# Substitutions in a minibinder against a MarR family protein

Target, a MarR family protein from Alphaproteobacteria: MQQPPLSARFGQQLGVVSTLYRGLIERLLAPHDVTWAQFTLLLHLARRGGPSRISEIAVAIELTQPAVTKVVQKFVNQRLVEVRRDDADARNRLVRITAEGMARLEAMQRSFGPVFVDLLQGWEELDLERLIADLTRLSEKLTALNDAERKR

Starting binder: MSEYQREFKDDPEFIRIYFHVSQFRYHVDFIRAMGEKKGLSKEEVRRRSLALAERSLEREAKKEGYDPEKVRRVFRAQLRIIDQ

Predicted starting complex, target first:
């Protein structure tokens, strides 16, 4: 009997880990009344640091533009992000995280601390560093593949 | 956070650095859990946490091309969090 190829075993394990991780984060977000989409949008803006178009956000976090617009509107009402017209092209709206948005993100992530301690407890530091490096390389490859597929 | 309002409006690189530095909170909690499990003193855990944070930030600054002085400024501000 033939073992599944490495690519199939890899894909299966990555899928399982991704599903379990998302479920964990969604449960941690529930007390904050924040959805996965809302969290990932805020996280994306914090990582970028600078203003982003709605269309660029939609591609980056894999949501439709209407879904991004709805989240942005909620966050504007809460003062977590700001929207400005693009000086170079008034048709574009530029979204950026505020200091209050960053503080809200930090508070949410700080509240995840005890669960992440339990998750990472028992891992040797060197093994965890290797895992992070491998995941980083994988994310770069997936980003490139996703970019290529969107251009098709 | 009020002390960074200008930077949040004017300096995207500062915001990116601030975000990276803020992520090390998980590393501090992890180092505490590891140290307590190994029976290390509070002083040794604190020293290891600071050393790891500093090395991680310097590595990321080089990798991402961030201004080292901005990295140090944000890191010093975050030391208050580590000392708690």

All structures here are computed models of the target with the binder, and every binding outcome is a prediction, not a measurement.

## Variant 1: P12V and F19I

The binder's Pro12, in a loop, rests against target Gly50. Phe19, on the binder's second helix, sits among target Leu43, Ala46, Arg47 and Leu105. Together, P12V and F19I likely disfavor complex formation, and strongly.

The model yields no reliable placement of the binder. Isoleucine may fill the site less well than a flat ring, though losing the rigid proline could also matter. The starting design remains the current lead.

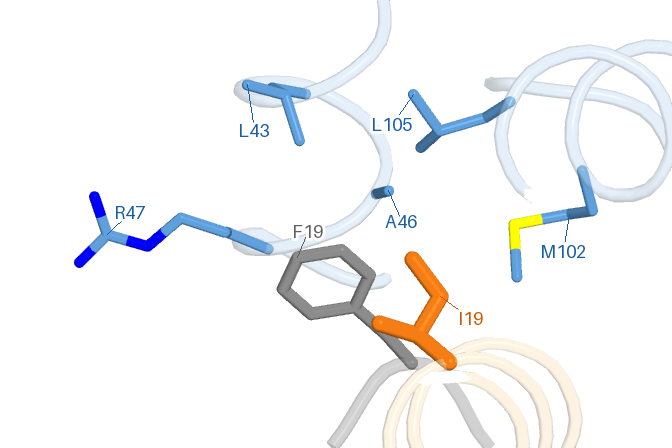
F19I near target Leu43, Ala46, Arg47, Met102 and Leu105, with the old side chain gray, the new one orange and target residues blue. Only one of the repeated predictions is pictured each time, with dashes for its possible hydrogen bonds; the text follows the consensus of the predictions, so the two can differ.

## Variant 2: P12N and D29E

Binder Pro12 adjoins target Gly50, while Asp29, on the second helix, only grazes target Gly113 and Val117. As a result of P12N and D29E, much predicted affinity is lost.

Again the binder finds no dependable position. Phe19 is intact this time, so the proline's restraint on the loop may matter, but the longer acid at 29 cannot be excluded.

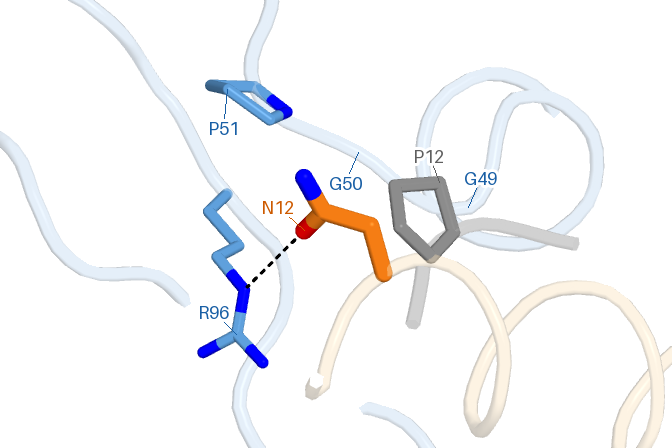
P12N beside target Gly49, Gly50, Pro51 and Arg96.

## Variant 3: P12V and F19L

Binder Pro12 meets target Gly50, and Phe19 occupies the pocket around target Leu43 and Ala46. The predicted verdict on P12V with F19L is severely detrimental.

No credible complex emerges. Leucine in place of isoleucine does not rescue the pair, which leaves both the missing ring and the missing proline as possible causes.

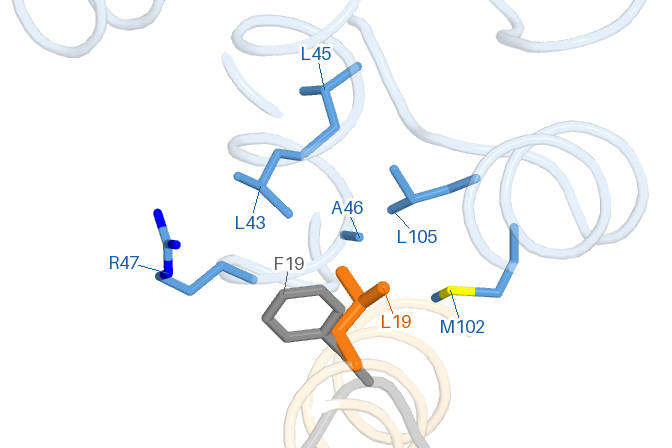
F19L, laid onto the earlier design's pose, among target Leu43, Leu45, Ala46, Arg47, Met102 and Leu105.

## Variant 4: F19V and D29E

Binder Phe19 contacts target Leu43, Ala46, Arg47 and Leu105, and Asp29 brushes target Gly113 and Val117. With the current lead as the baseline, F19V and D29E sharply lower predicted affinity.

The placement is uncertain even with Pro12 retained. Valine probably leaves much of the pocket empty, although D29E is again a confounder. The starting design stays.

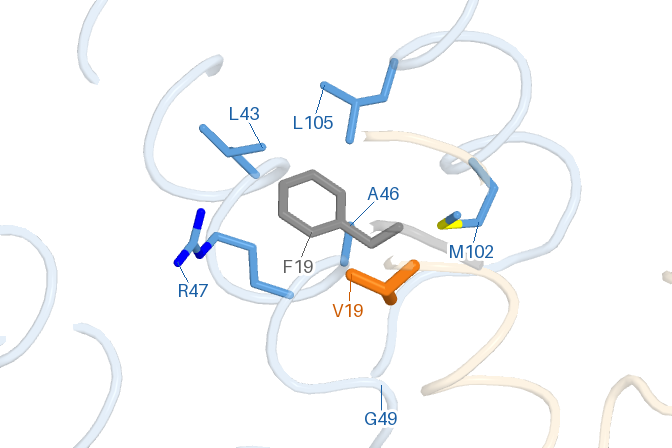
F19V among target Leu43, Ala46, Arg47, Gly49, Met102 and Leu105.

## Variant 5: Y18W and L79K

Tyr18, on the binder's second helix, lies against target Met102 and Glu106 and hydrogen-bonds to the latter. Leu79, on its fourth helix, has no persistent target contact. Y18W with L79K is evaluated for binding, and the computed call is favorable.

Trp18 keeps both the Met102 contact and the Glu106 hydrogen bond, while Lys79 stays off the interface. The indole plausibly offers methionine more nonpolar surface while still donating to the carboxylate, but its share of the gain is not isolated. Both substitutions enter the current lead.

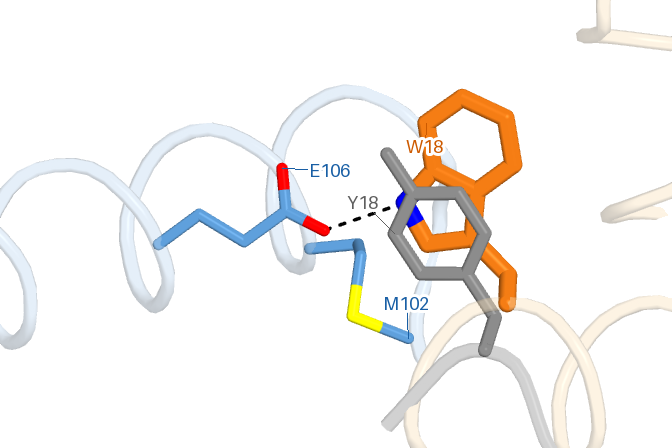
Y18W with target Met102 and Glu106.

## Variant 6: F19Y and Y26L

In the current lead, binder Phe19 touches target Leu43, Ala46, Arg47, Met102 and Leu105. Tyr26, two helical turns along, lies against target Gln109 and Arg110. Predicted binding with F19Y and Y26L improves.

Both new side chains keep those partners. Binder Ser22 gains a hydrogen bond to target Glu106, and binder Met34 reaches target Gln121. Binder Arg25 loses its salt bridge to Glu106 but escapes the like charge of Arg110, while binder Lys9 nears another positive residue, target Arg84. Tyrosine preserves the ring at 19, and the smaller leucine may let the helix settle better. Both are carried forward.

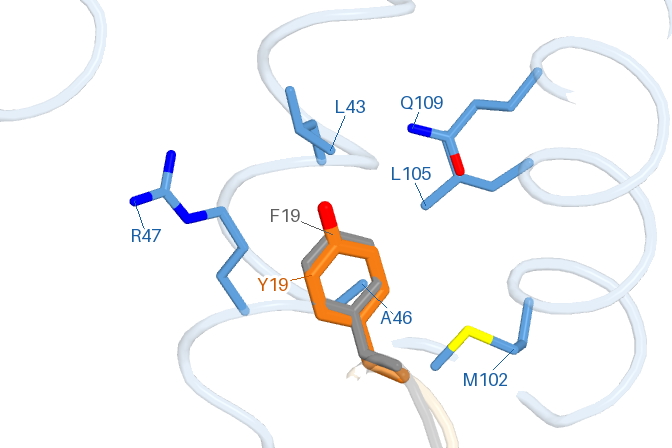
F19Y among target Leu43, Ala46, Arg47, Met102, Leu105 and Gln109.

## Variant 7: K9W and I15Y

Lys9, on the binder's first helix, touches target Arg96 and sits near the like charges of that residue and Arg84. Binder Ile15, on the second helix, meets target Gly49. K9W and I15Y likely disfavor complex formation by a wide margin.

The model cannot place this binder with confidence. Removing a repulsive charge might help in principle, but either large ring could crowd the target's surface. Neither is kept.

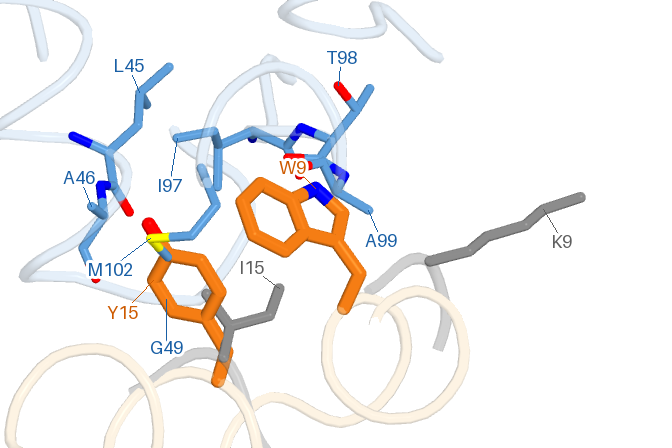
K9W and I15Y, laid onto the earlier design's pose, near target Leu45, Ala46, Gly49, Ile97, Thr98, Ala99 and Met102.

## Variant 8: L26F and K37F

Binder Leu26 contacts target Gln109 and Arg110. Lys37, farther along the same helix, lies against target Val117 and Gln121 and forms a salt bridge with target Asp118. As a result of L26F and K37F, predicted affinity is lost.

Phe26 additionally reaches target Glu106, but Phe37 retains only Gln121. Binder Ser22 loses its bond to Glu106, and binder Arg25 returns to pairing with Glu106 close to Arg110. The lost salt bridge at 37 and the extra bulk at 26 are both plausible costs. The current lead stands.

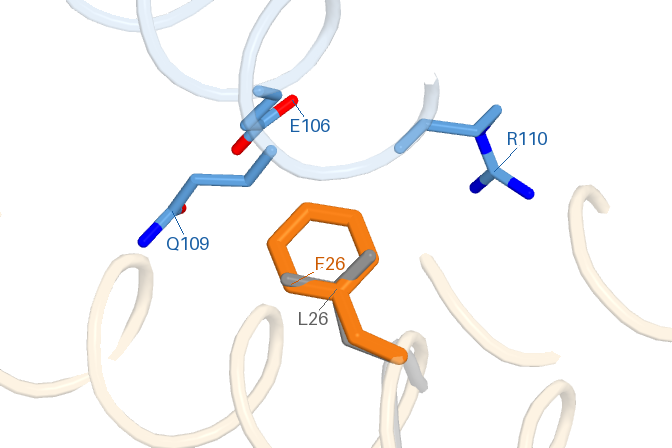
L26F beside target Glu106, Gln109 and Arg110.

## Variant 9: R16Y and L26Y

Arg16, on the binder's second helix, rests on target Arg48 and hydrogen-bonds to its backbone. Binder Leu26 touches target Gln109 and Arg110. The computed verdict on R16Y with L26Y is strongly detrimental.

Tyr16 makes no lasting contact, and Tyr26 keeps only Gln109. Binder Met1 and Phe8 also leave target Ala99 and Met102, respectively. Arginine's long reach and hydrogen-bond donors probably suit the target backbone better than a stiff ring, though Tyr26 may share the blame. Both are dropped.

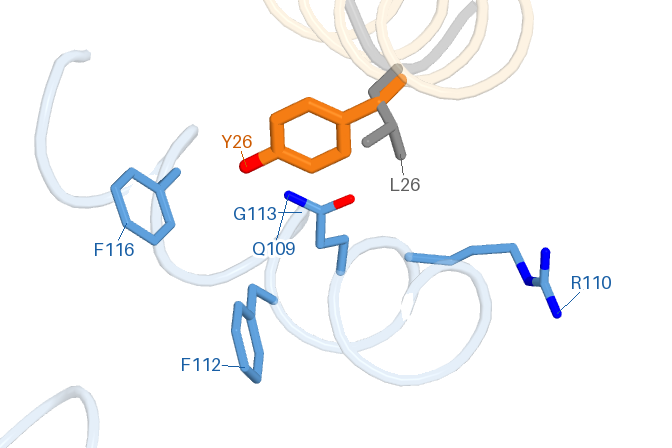
L26Y near target Gln109, Arg110, Phe112, Gly113 and Phe116.

## Variant 10: F30L and R48E

Phe30, on the binder's second helix, covers target Phe116, Val117 and Leu120. The binder's own Arg48, on its third helix, makes no regular target contact. Measured against the current lead's model, F30L and R48E lower predicted affinity.

Leu30 keeps Phe116 and Val117 but falls short of Leu120, and binder Arg25 approaches the like charge of target Arg110. Glu48 stays clear of the target. The hydrophobic patch seems to need the larger side chain, although the charge reversal could act indirectly. The current lead is unchanged.

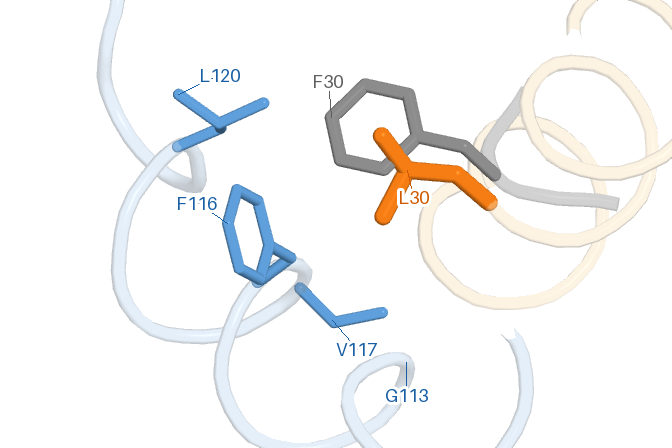
F30L with target Gly113, Phe116, Val117 and Leu120.

## Variant 11: Y19W and Q23Y

Binder Tyr19 fills the pocket of target Leu43, Ala46, Arg47, Met102 and Leu105. One turn along, Gln23 hydrogen-bonds to target Gln109. Evaluated for binding, Y19W with Q23Y draws an unfavorable prediction.

Trp19 keeps the pocket contacts and extends to Gln109, but Tyr23 holds no partner, and binder Leu26 loses target Arg110. The added surface apparently does not compensate for the lost hydrogen bond, or the indole may be too large. Neither is retained.

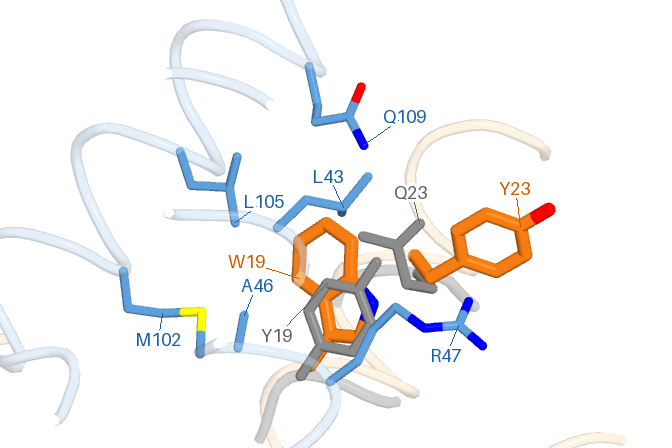
Y19W and Q23Y near target Leu43, Ala46, Arg47, Met102, Leu105 and Gln109.

## Variant 12: E13N and E64Y

Binder Glu13 lies in the loop before the second helix, and Glu64 is on the third helix. Neither touches the target consistently. Predicted binding with E13N and E64Y improves greatly.

The new residues also stay off the target, yet the interface shifts. Binder Ile15 gains target Ile97 and Met102, and binder Trp18 gains target Ala99, while binder Met1 and Phe8 withdraw from the region around Ala99. Direct contacts do not explain the gain; removing negative charge or altering the loop may reseat the second helix. This variant becomes the current lead.

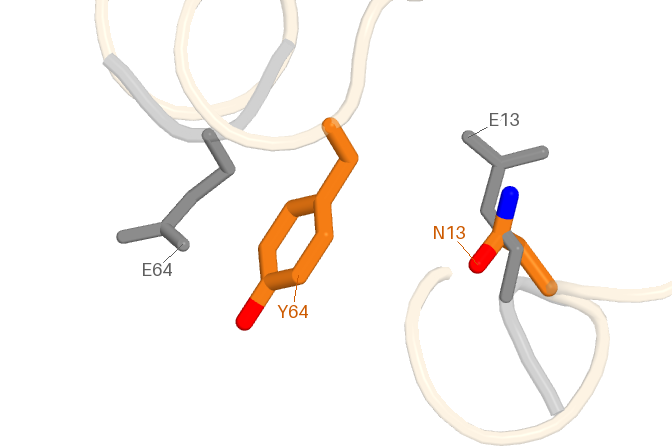
E13N and E64Y, with no target residue close enough to be drawn.

## Variant 13: Y19H and R25W

Binder Tyr19 now contacts target Leu43, Ala46, Arg47 and Met102. Arg25, on the same helix, lies against target Arg110 despite their shared charge. Y19H and R25W likely disfavor complex formation substantially.

His19 loses Leu43, and Trp25 finds no stable partner. The recently gained contacts of binder Ile15 and Trp18 disappear as Met1 and Phe8 return to the target. A smaller, more polar ring probably fills the pocket poorly, and removing the like charge at 25 does not rescue the pair. Both are discarded.

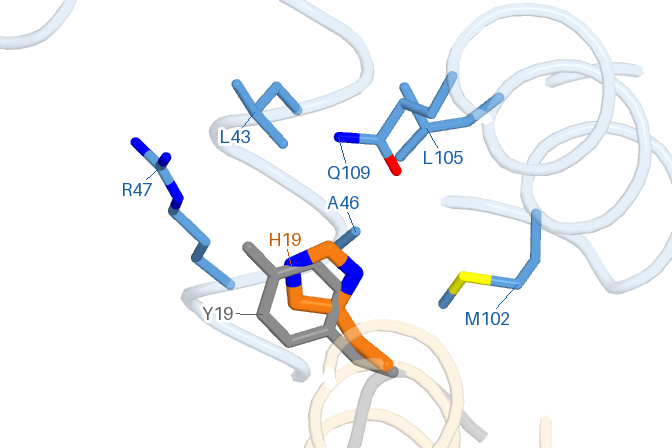
Y19H among target Leu43, Ala46, Arg47, Met102, Leu105 and Gln109.

## Variant 14: Y19F and L26Y

These substitutions restore the starting residues where binder Tyr19 occupies the target's Leu43 pocket and Leu26 touches target Gln109 and Arg110. As a result of Y19F and L26Y, a great deal of predicted affinity is lost.

Phe19 keeps the same partners, but Tyr26 loses Arg110 and binder Ile15 loses target Ile97. Every variant that returns a ring to 26 has fared worse, suggesting that leucine fits better, though the hydroxyl at 19 may also contribute. Tyr19 and Leu26 stay.

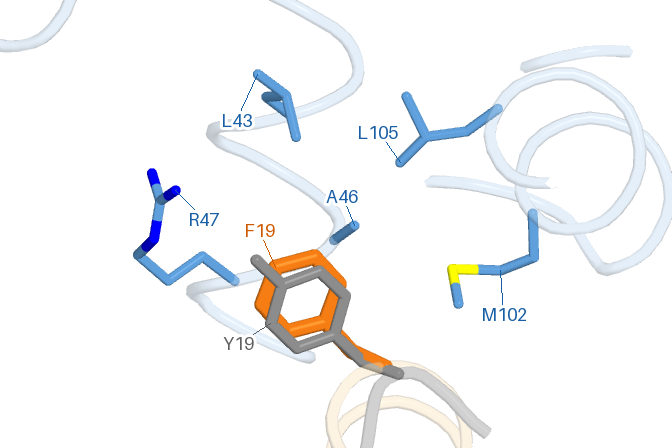
Y19F with target Leu43, Ala46, Arg47, Met102 and Leu105.

## Variant 15: W18Y and D29Q

Binder Trp18 spans target Ala99, Met102 and Ala103 and hydrogen-bonds to target Glu106. Binder Asp29 now forms a salt bridge with target Arg110. The modelled verdict on W18Y with D29Q is detrimental.

Tyr18 loses Ala103 and the Glu106 bond, although binder Ser22 picks up a bond to that glutamate. Gln29 touches Arg110 without the charge pairing. Reduced ring coverage and the missing negative charge could each account for the decline. The current lead is kept.

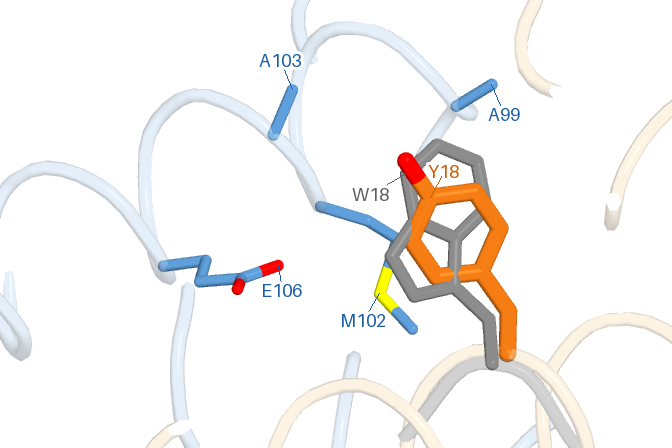
W18Y beside target Ala99, Met102, Ala103 and Glu106.

## Variant 16: R25D and K37Y

Binder Arg25 lies against target Arg110. Binder Lys37 contacts target Val117 and Gln121, hydrogen-bonding to the latter. Relative to the current lead, R25D and K37Y steeply lower predicted affinity.

No trustworthy arrangement of the complex results. An acid at 25 might complement Arg110, but target Glu106 is nearby too. At 37, a ring may again be a poor substitute for a flexible amine beside target Asp118. Neither is adopted.

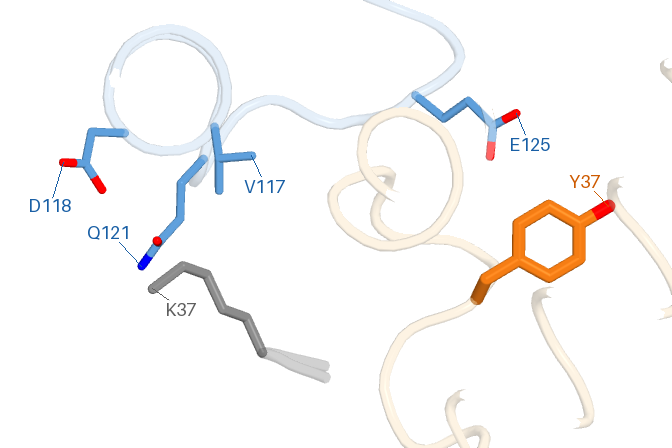
K37Y, laid onto the earlier design's pose, near target Val117, Asp118, Gln121 and Glu125.

## Variant 17: D29Y and F30S

Binder Asp29 pairs with target Arg110, and its neighbor Phe30 covers target Val117 and Leu120. D29Y with F30S is evaluated for binding, and the computed call is highly unfavorable.

Tyr29 touches Arg110 but cannot form the salt bridge. Ser30 scarcely reaches Val117, which binder Lys37 also leaves. Giving up both a charge pair and hydrophobic cover probably loosens this end of the helix. The current lead remains.

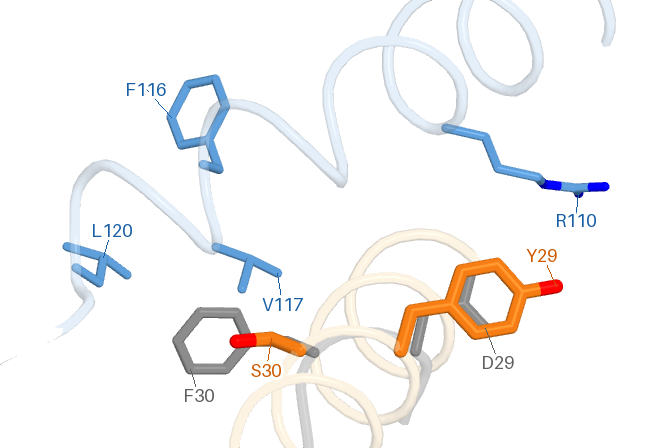
F30S and D29Y near target Arg110, Phe116, Val117 and Leu120.

## Variant 18: M1G and K37R

The binder's N-terminal Met1 only skims target Ala99. Binder Lys37 lies along target Val117 and Gln121 and donates a hydrogen bond to Gln121. Predicted binding with M1G and K37R worsens markedly.

Gly1 has no sustained contact. Arg37 keeps both neighbors and trades the hydrogen bond for a salt bridge with target Asp118, while binder Trp18 loses target Ala103. These modest changes do not readily explain so large a drop. Neither substitution is kept.

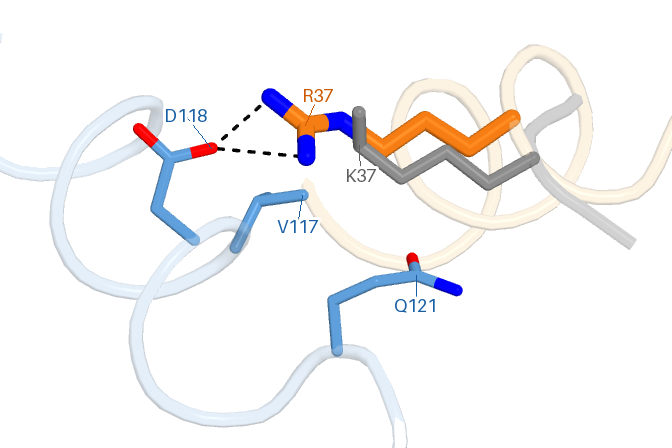
K37R with target Val117, Asp118 and Gln121.

## Variant 19: R16A and W18Y

Binder Arg16 hydrogen-bonds to the backbone of target Arg47 and Arg48. Binder Trp18 covers target Ala99, Met102 and Ala103 and bonds to target Glu106. R16A and W18Y likely disfavor complex formation.

Ala16 merely grazes target Gly49, and Tyr18 retains only Met102. Binder Tyr19 gains a hydrogen bond to Arg47, and binder Phe14 and Met34 reach target Ala99 and Val117, respectively. These gains apparently fail to offset the lost backbone bonds and indole surface. The current lead stands.

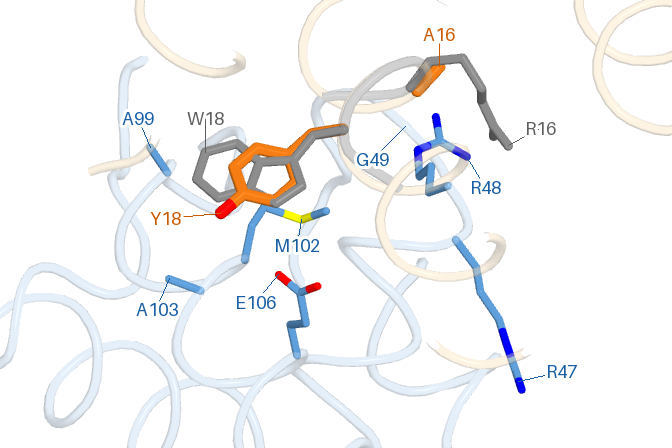
W18Y and R16A near target Arg47, Arg48, Gly49, Ala99, Met102, Ala103 and Glu106.

## The resulting design

The best design overall is variant 12, carrying E13N, Y18W, F19Y, Y26L, E64Y and L79K. It is predicted to bind far better than the starting design, and its interface is modelled with confidence.

Final binder: MSEYQREFKDDPNFIRIWYHVSQFRLHVDFIRAMGEKKGLSKEEVRRRSLALAERSLEREAKKYGYDPEKVRRVFRAQKRIIDQ

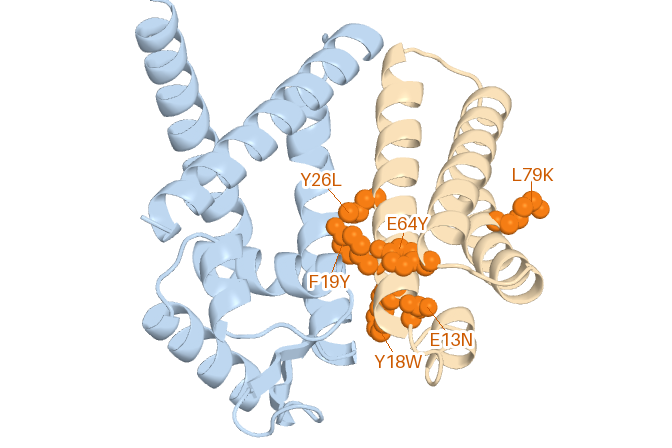
The whole final complex, with the target pale blue, the binder pale orange and the side chains that differ from the start as orange spheres.

## What this target wants from a binder

The predictions favor an interface carried by the binder's second helix, though the paired substitutions make each position's preference an inference. Near its start, they favor Ile15 against target Gly49, Ile97 and Met102, and a long hydrogen-bond donor, Arg16, for the backbone of target Arg47 and Arg48. Position 18 does best with tryptophan, which covers target Ala99, Met102 and Ala103 while bonding to Glu106. Position 19 suits a six-membered aromatic ring, tyrosine in the best design, in the pocket of target Leu43, Ala46, Arg47 and Met102.

Midway along, the models favor small Ser22 beside target Glu106, polar Gln23 bonding to target Gln109, nonaromatic Leu26 against Gln109 and Arg110, and acidic Asp29 paired with Arg110. At the far end they favor a large hydrophobe, Phe30, over target Val117 and Leu120, supported by Ala33 and Met34, with Lys37 reaching target Gln121.

The predictions argue against aliphatic residues, histidine or tryptophan at binder position 19, against shrinking Phe30 or neutralizing Asp29, and against rings at 15, 16, 23, 26 or 37. Variants replacing Pro12 or Arg25 also fare poorly, despite Arg25's like-charged neighbor, and a new salt bridge from Arg37 is no guarantee of improvement. Positions off the interface deserve attention too, since the largest predicted gain comes with Asn13 and Tyr64, neither of which holds a contact with the target.